Designing a minibinder against NifQ

The target is the nitrogen fixation protein NifQ from Undibacterium.

Target sequence: MDTFDLHHMAEQAARSSPEDLLDRAIIGVLRHAQEGELPLFAWTLGLTQTAYRQMLAQRFPELGALTPLPEAQYLGLLQSVPADFYPLRNMLMTHRSATADKQQADWLARALAIACQGRRHLWQDLGLQGRDEVSRLLQDYFAPLAERNIYHLKWKKWIYQELGHHLGQKNLQAPQCRRCPDYSICFPQ

Starting binder sequence: DEELKRKLKEIAKKYAKKYPEEPLKIFLFKYEGGKYQFHIEGDKKTRKEARKEVKKLVKEFEKR

The predicted pose of the binder on its target:
């Protein structure tokens, strides 16, 4: 492989069909970001470029090294993070399972927070096979949160209810992405 | 690069006239060495149609 970019990385990783559900969720979000199903910032998982490349080296070593974007352009991608992304990621992390690796839980929290920006069921935007796989991830990484869903609400609805409780806001709902016409092209530089 | 940006704006305008309820946003990134990436937001059907056109245009400019 002579060159390697974000487009190529997600396509190659999807072909390998990782058995680890966390890895599938990460790749699913990145692939859907590339396809435009998820917002621009999703390309980064909200990570610094250094942390992003470290994550790829750890979870997808078979892909090789990613050619970095110039840092100014990468920071521009991060500027598009919506207001509820970090609050949602932070809320999830306060419910991390005692047995879950902190870094892996952080990556999953970011993938979940991004997939919640999508228009489909949470499992679809994560690139998983159904609700049961989302349930498995939440029980593995965020068991205290998952166990409190006693009425078995759909996971995106449950997650936003819990974010609302965390923030003291009633009836918080997942965002619906609706934009006015804007013919602007090109982000940064 | 200004020529590429201009042509991408024309593509976005074309689809805005054709599908005005959910117009496209086209984002362009450039790596050193003249290689590009892009991201398109908008209606799913419109995005998929436009993506083919944008990809062809970007690849053409990468050869220059």
């Amino acid at each position: 492989m002579d060159t390697f970019d974000l487009h190529h990385m997600a396509e190659q990783a999807a072909r390998s069909s990782p058995e680890d559900l966390l890895d599938r969720a990460i790749i699913g979000v990145l692939r859907h970001a590339q396809e435009g199903e998820l917002p621009l910032f999703a390309w980064t998982l909200g990570l610094t470029q250094t942390a992003y490349r470290q994550m790829l080296a750890q979870r997808f070593p078979e892909l090789g090294a990613l050619t970095p974007l110039p840092e100014a352009q990468y920071l521009g991608l991060l500027q598009s993070v919506p207001a509820d992304f970090y609050p949602l990621r932070n809320m999830l992390m306060t419910h991390r399972s005692a047995t879950a690796d902190k870094q892996q839980a952080d990556w999953l929290a970011r993938a979940l927070a991004i997939a919640c920006q999508g228009r489909r069921h949470l499992w679809q935007d994560l690139g998983l096979q159904g609700r049961d796989e989302v349930s498995r991830l939440l029980q593995d990484y965020f068991a205290p949160l998952a166990e409190r869903n006693i009425y078995h609400l759909k996971w995106k609805k449950w997650i936003y209810q819990e974010l609302g409780h965390h923030l003291g806001q009633k009836n918080l709902q997942a965002p619906q992405c609706r934009r006015c016409p804007d013919y602007s092209i090109c982000f940064p530089q | 690069d200004e020529e590429l940006k201009r042509k991408l704006k024309e593509i976005a305008k074309k689809y805005a006239k054709k599908y005005p309820e959910e117009p496209l946003k086209i984002f362009l990134f450039k790596y050193e060495g003249g290689k590009y990436q892009f991201h398109i937001e908008g209606d799913k059907k419109t995005r998929k149609e436009a993506r083919k056109e944008v990809k062809k245009l970007v690849k053409e400019f990468e050869k220059r």

Every structure and binding effect described here is a computed prediction, and nothing has been measured.

Problem. The starting binder is our template, the best design so far. What does p.Leu8Tyr/p.Lys9Leu/p.Lys25Tyr/p.Lys30His do to it?

Solution. The modelled interaction gets much weaker, so the template stays. In the binder's first helix, Leu8 has no stable contact and Lys9 grazes target Tyr183. On the first strand, Lys25 grazes target Asp182 and the Lys30 backbone hydrogen-bonds to target Gln73. The variant cannot be placed reliably, and these modest contacts do not explain the loss.

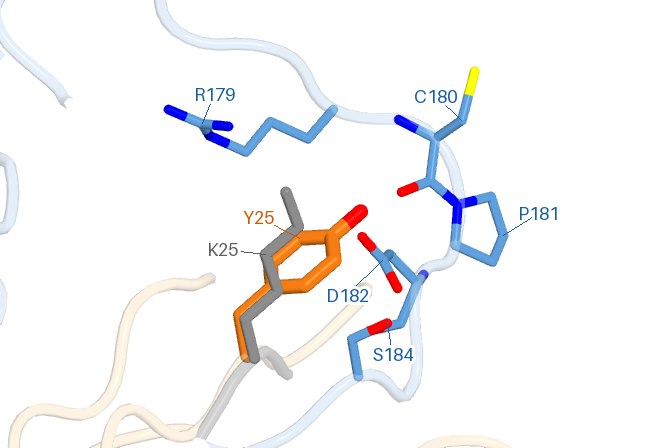
The p.Lys25Tyr swap overlaid on the template's pose near target Cys180 and Asp182, with the old side chain gray, the new orange and target residues blue. These views use one predicted model apiece and draw its polar contacts as dashes; the text counts only contacts that most of the models share.

Problem. What follows from p.Ala16Met/p.Phe27Trp/p.Tyr31Gln/p.Ile40His?

Solution. A far weaker modelled interaction, without a dependable pose. The template's first strand rests Phe27 against target Leu40, and Tyr31 against target Thr67, Pro68 and Leu69. Enlarging one ring and removing the other may spoil that fit, though four simultaneous swaps cannot be separated.

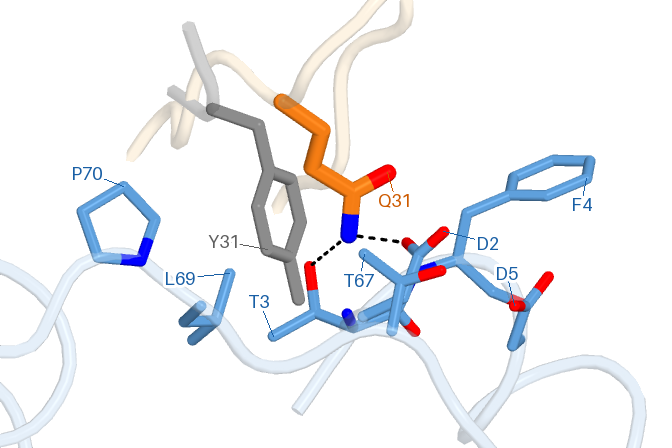
The p.Tyr31Gln swap beside target Thr67, Leu69 and Pro70.

Problem. How does p.Ala12Lys/p.Ile26His/p.Glu41Arg/p.Arg47Lys fare?

Solution. The modelled interaction weakens sharply, and placement becomes uncertain. In the template, second-strand Glu41 hydrogen-bonds to the backbone of target Leu40. Arg47, in the binder's second helix, bonds to the backbone of target Glu35 and forms a salt bridge with target Glu37. Lysine keeps the charge but may not manage both jobs.

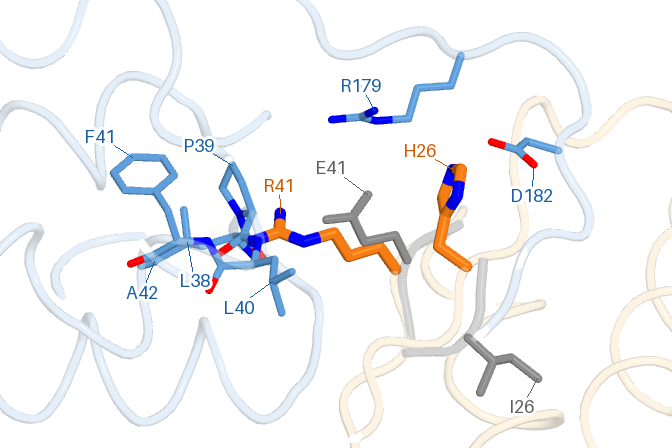
Overlaid swaps p.Glu41Arg/p.Ile26His near target Leu38, Leu40 and Asp182.

Problem. Where does p.Ala12Phe/p.Glu22Trp/p.Phe29Val/p.Arg51Trp lead?

Solution. To a weaker modelled interaction with no trustworthy pose. The step removes a binder loop's salt bridge from Glu22 to target Arg119, and replaces Arg51, which bonds to the backbone of target Gln34. Valine may also be too short to cover target Leu40 and Leu77 as Phe29 does.

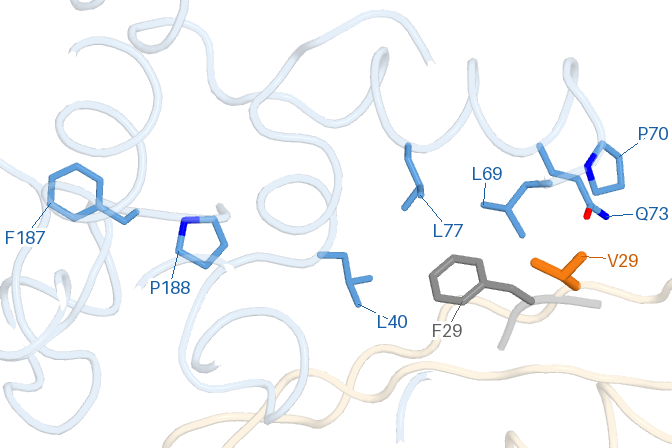
The p.Phe29Val swap among target Leu40, Leu69 and Leu77.

Problem. What about p.Phe38Ile/p.Glu41Arg/p.Arg47Met/p.Arg51His?

Solution. This step leaves the modelled interaction much weaker and the pose unresolved. Three replaced binder residues, Glu41, Arg47 and Arg51, hydrogen-bond to target backbone in the template. Methionine cannot reproduce the salt bridge to target Glu37, which plausibly contributes.

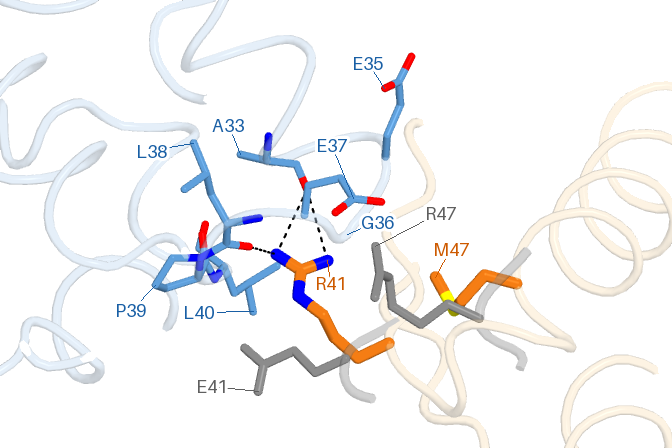
The p.Glu41Arg/p.Arg47Met swaps beside target Glu35, Glu37 and Leu40.

Problem. What happens with p.Lys9Ala/p.Leu28Asn?

Solution. The modelled interaction becomes far weaker, with no reliable placement. Binder Lys9 and Leu28 only brush target Tyr183 and Cys186, respectively, so contacts explain little. Asparagine is polar and a poor strand former, and might unsettle the binder's own fold.

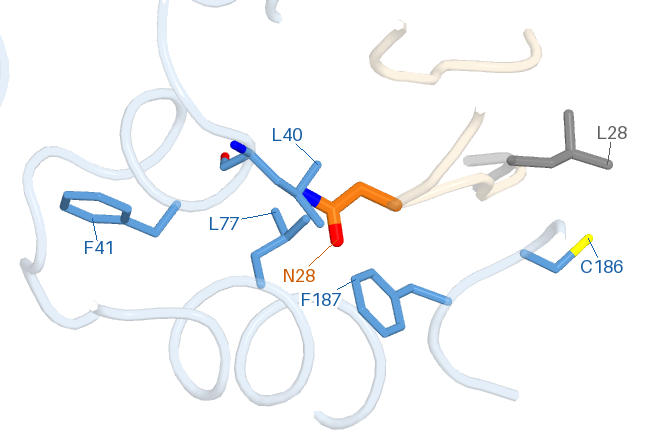
The p.Leu28Asn swap overlaid near target Cys186 and Phe187.

Problem. And p.Glu22Asn/p.Arg47Leu?

Solution. Much weaker in the model, and the pose is uncertain. Both of the template's salt bridges, to target Arg119 and Glu37, lose their binder partner. Leucine's side chain also cannot hydrogen-bond to target Glu35, so it probably suits this acidic patch poorly.

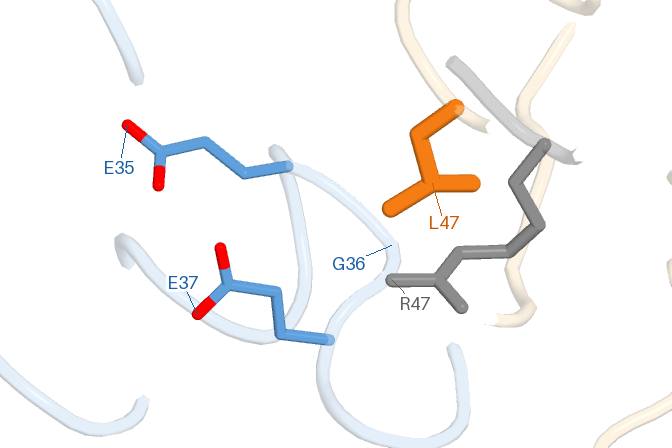
The p.Arg47Leu swap facing target Glu35, Gly36 and Glu37.

Problem. What should we expect from p.Phe29Leu/p.Glu62Asn?

Solution. The modelled interaction gets stronger, and this design becomes the template. Where Phe29 lay against target Leu40 and Leu77, Leu29 meets target Trp43 and Pro188. Binder Ala12 and Leu28 gain packing with target Tyr183 and Phe187, respectively, and binder Glu32 pairs backbones with target Pro68, although the salt bridge to target Arg119 goes. Position 62, in the second helix, has no lasting contact before or after, so the smaller but still hydrophobic Leu29 is the likelier cause.

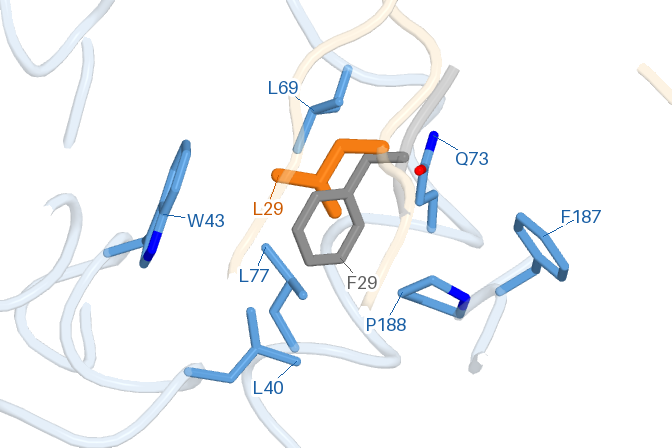
The p.Phe29Leu swap among target Leu40, Trp43, Leu77 and Pro188.

Problem. How does this template respond to p.Lys13Leu/p.Leu24Gln/p.Phe27Tyr/p.Glu41Ile?

Solution. Its modelled interaction weakens greatly, leaving no credible pose. Tyrosine adds a hydroxyl where binder Phe27 meets the nonpolar target Leu40 and Cys186, and isoleucine cannot make the side-chain bond from binder Glu41 to target Leu40. Either could matter, as could disturbing Lys13, which leans on target Tyr183.

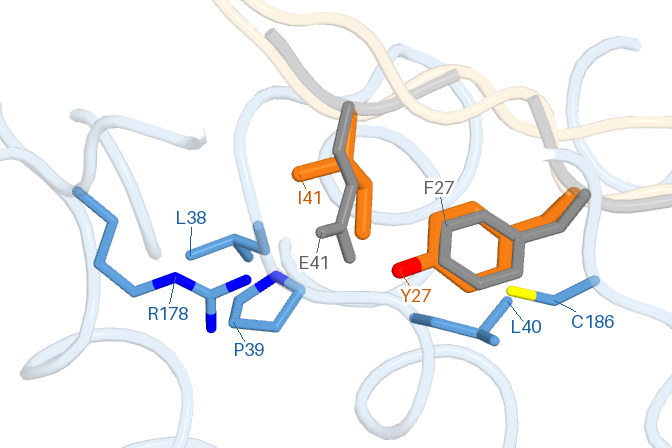
Overlaid swaps p.Glu41Ile/p.Phe27Tyr near target Leu38, Leu40 and Cys186.

Problem. What comes of p.Leu24Tyr/p.Lys25His?

Solution. The modelled interaction gets weaker. Binder Leu24, in a loop, skims target Asp182 to Ser184, and Lys25 lies against target Cys180, but neither replacement holds a contact. Binder Arg51 gains packing with target Glu35, while Ala12 leaves target Tyr183 and Lys44 loses its salt bridge to target Glu37. Flexible side chains may fit this edge better than rings.

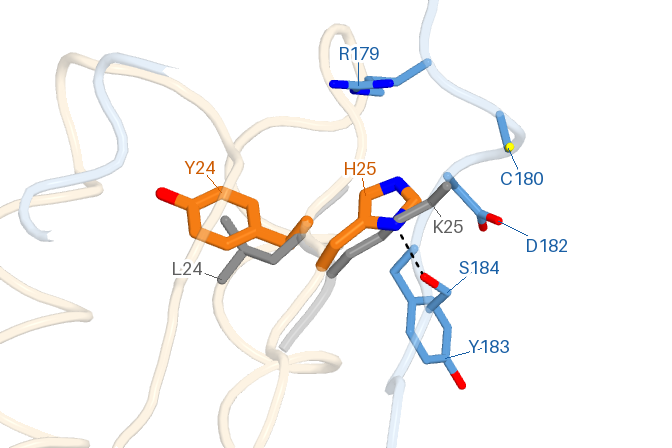
The p.Lys25His/p.Leu24Tyr swaps near target Cys180, Asp182 and Tyr183.

Problem. Which way does p.Ala16Gly/p.Leu28Phe/p.Leu29Phe/p.Glu32Phe go?

Solution. Toward a weaker modelled interaction, in a shifted pose. In the binder's loop, Phe32 finds target Phe4, Leu6, Leu56 and Leu66 but gives up the backbone bond to target Pro68. Binder position 28 loses its backbone bond to target Cys186 and its packing with Phe187, Gly16 leaves target Tyr183, and Phe29 meets target Trp43 and Leu69. The new hydrophobic contacts apparently fail to repay the losses.

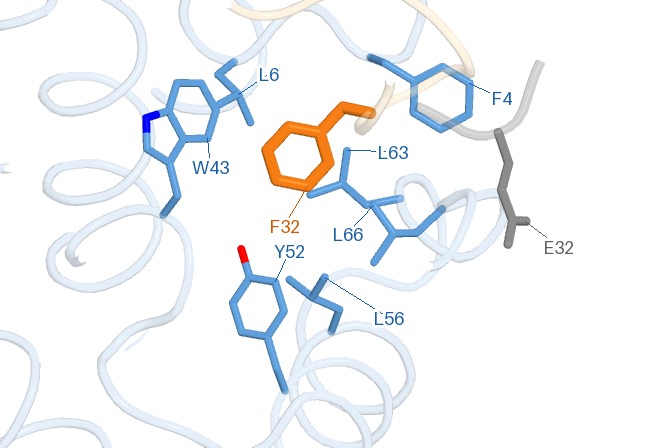
The p.Glu32Phe swap near target Phe4, Leu6, Leu56 and Leu66, with the old binder overlaid on the new pose.

Problem. What does p.Lys30Gln/p.Gly33Asn/p.Ile40Thr/p.Glu41Gln do?

Solution. It makes the modelled interaction much stronger, and all four swaps enter the template. On the second strand, Ile40 only grazed target Gly36, whereas Thr40 pairs backbones with target Gln34 and Gly36 and offers its hydroxyl to the backbone of target Glu35. Gln41 bonds to the backbone of target Leu38 instead of Leu40, and touches target Cys180. In the loop, Asn33 hydrogen-bonds to target Thr67, where glycine held nothing, while Gln30 keeps the backbone bond to target Gln73.

The binder also repositions. Its Leu29 and Tyr31 reach target Leu69 and Leu66, respectively, and its Phe38 backbone bonds to target Gln34, while its first helix loses packing with target Tyr183 and Ile185. Neutral polar groups seem to suit the target's exposed backbone, but no single swap can take the credit.

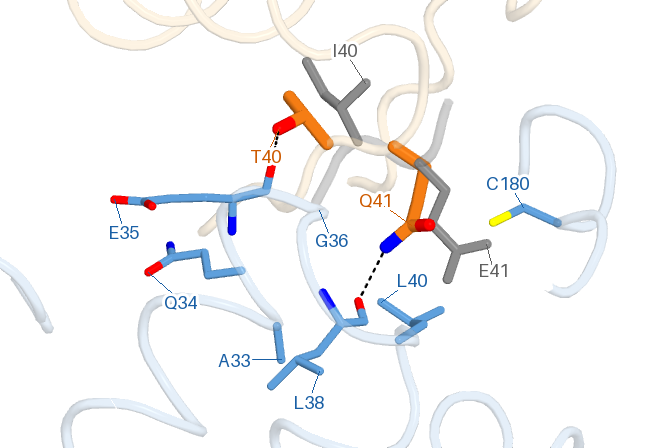
The p.Glu41Gln/p.Ile40Thr swaps beside target Gln34, Gly36, Leu38 and Cys180.

Problem. How does p.Lys25Arg/p.Phe27Tyr/p.Lys35Ile/p.Arg47Asn compare?

Solution. Its modelled interaction is far weaker, with no settled pose. Asparagine is uncharged and probably too short to replace binder Arg47 against target Glu35 and Glu37. The step also alters binder Phe27, which covers target Leu40 and Ser184, and Lys25, which rests on target Asp182.

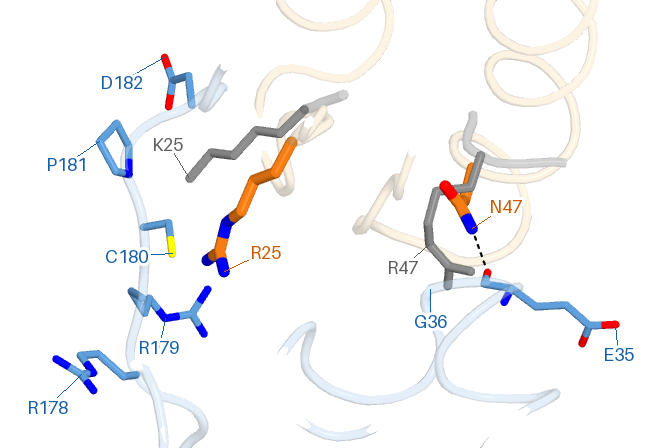
The p.Arg47Asn/p.Lys25Arg swaps with target Glu35, Gly36 and Asp182.

Problem. What is the effect of p.Phe38Val/p.Lys63Ser?

Solution. A much weaker modelled interaction. The backbone bond from binder Phe38 to target Gln34 disappears, and Val38 merely brushes target Trp43. As the binder moves, its His39 gains bonds to target Ala33 and Trp43, but its first strand loses packing with target Leu66, Leu69 and Leu77. Binder position 63 has no stable contact either way, suggesting that the Phe38 ring helps position the strands.

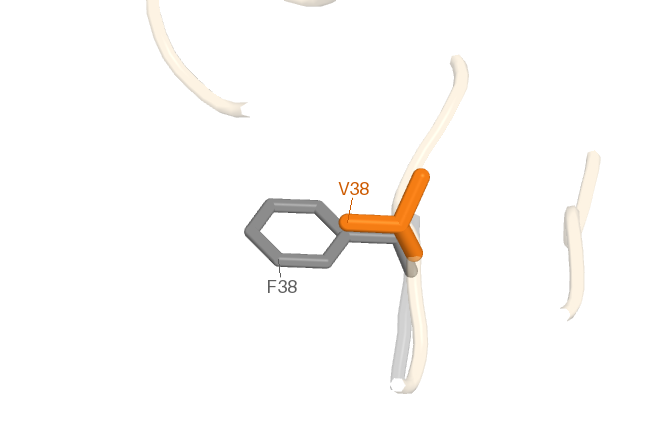
The p.Phe38Val swap, with no target residue near enough to draw.

Problem. What happens with p.Lys25Phe/p.Phe38Gln/p.Thr40Gln/p.Arg47Gln?

Solution. The modelled interaction weakens severely and the pose is undetermined, so the template stays. Binder Phe38, Thr40 and Arg47 all hold the target stretch from Gln34 to Glu37. Glutamine can hydrogen-bond, but presumably cannot stand in for a ring, a compact hydroxyl group and a positive charge.

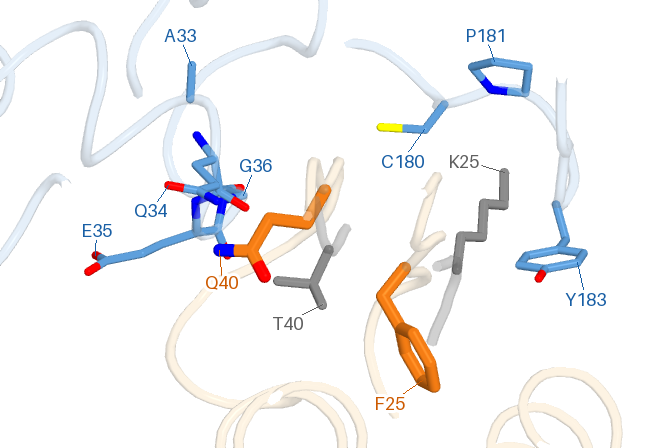
Overlaid swaps p.Lys25Phe/p.Thr40Gln near target Gln34, Glu35, Gly36 and Cys180.

The best design overall carries p.Phe29Leu/p.Lys30Gln/p.Gly33Asn/p.Ile40Thr/p.Glu41Gln/p.Glu62Asn. Its interface is confidently predicted, and its modelled interaction is much stronger than the starting binder's.

Final sequence: DEELKRKLKEIAKKYAKKYPEEPLKIFLLQYENGKYQFHTQGDKKTRKEARKEVKKLVKEFNKR

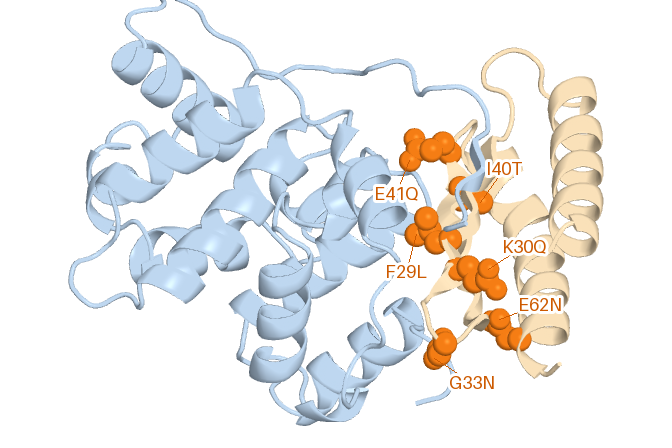
The final complex, with the target pale blue, the binder pale orange and side chains that differ from the start as orange spheres.

What, then, does NifQ want from a binder? The predictions favor hydrophobic side chains along the first strand: Phe27 against target Leu40, Leu28 against target Phe187, Leu29 against target Leu69 and Leu77, and Tyr31 against target Leu66 and Leu69. In the following loop, they favor Glu32 pairing backbones with target Pro68 and a small amide, Asn33, bonding to target Thr67.

They also favor hydrogen bonds along target Gln34 to Leu38. The binder supplies these through the backbone of aromatic Phe38, compact polar Thr40, neutral Gln41 and the long, positive Arg47 and Arg51, with Arg47 also pairing with target Glu37. Alongside, binder Gln37 and His39 cover target Trp43.

On the binder, the predictions argue against replacing Arg47, Phe38, Leu28 or Lys25, enlarging Phe27, or putting arginine or isoleucine at position 41. Each of those swaps comes bundled with others, so the warnings rest on recurring patterns rather than isolated tests.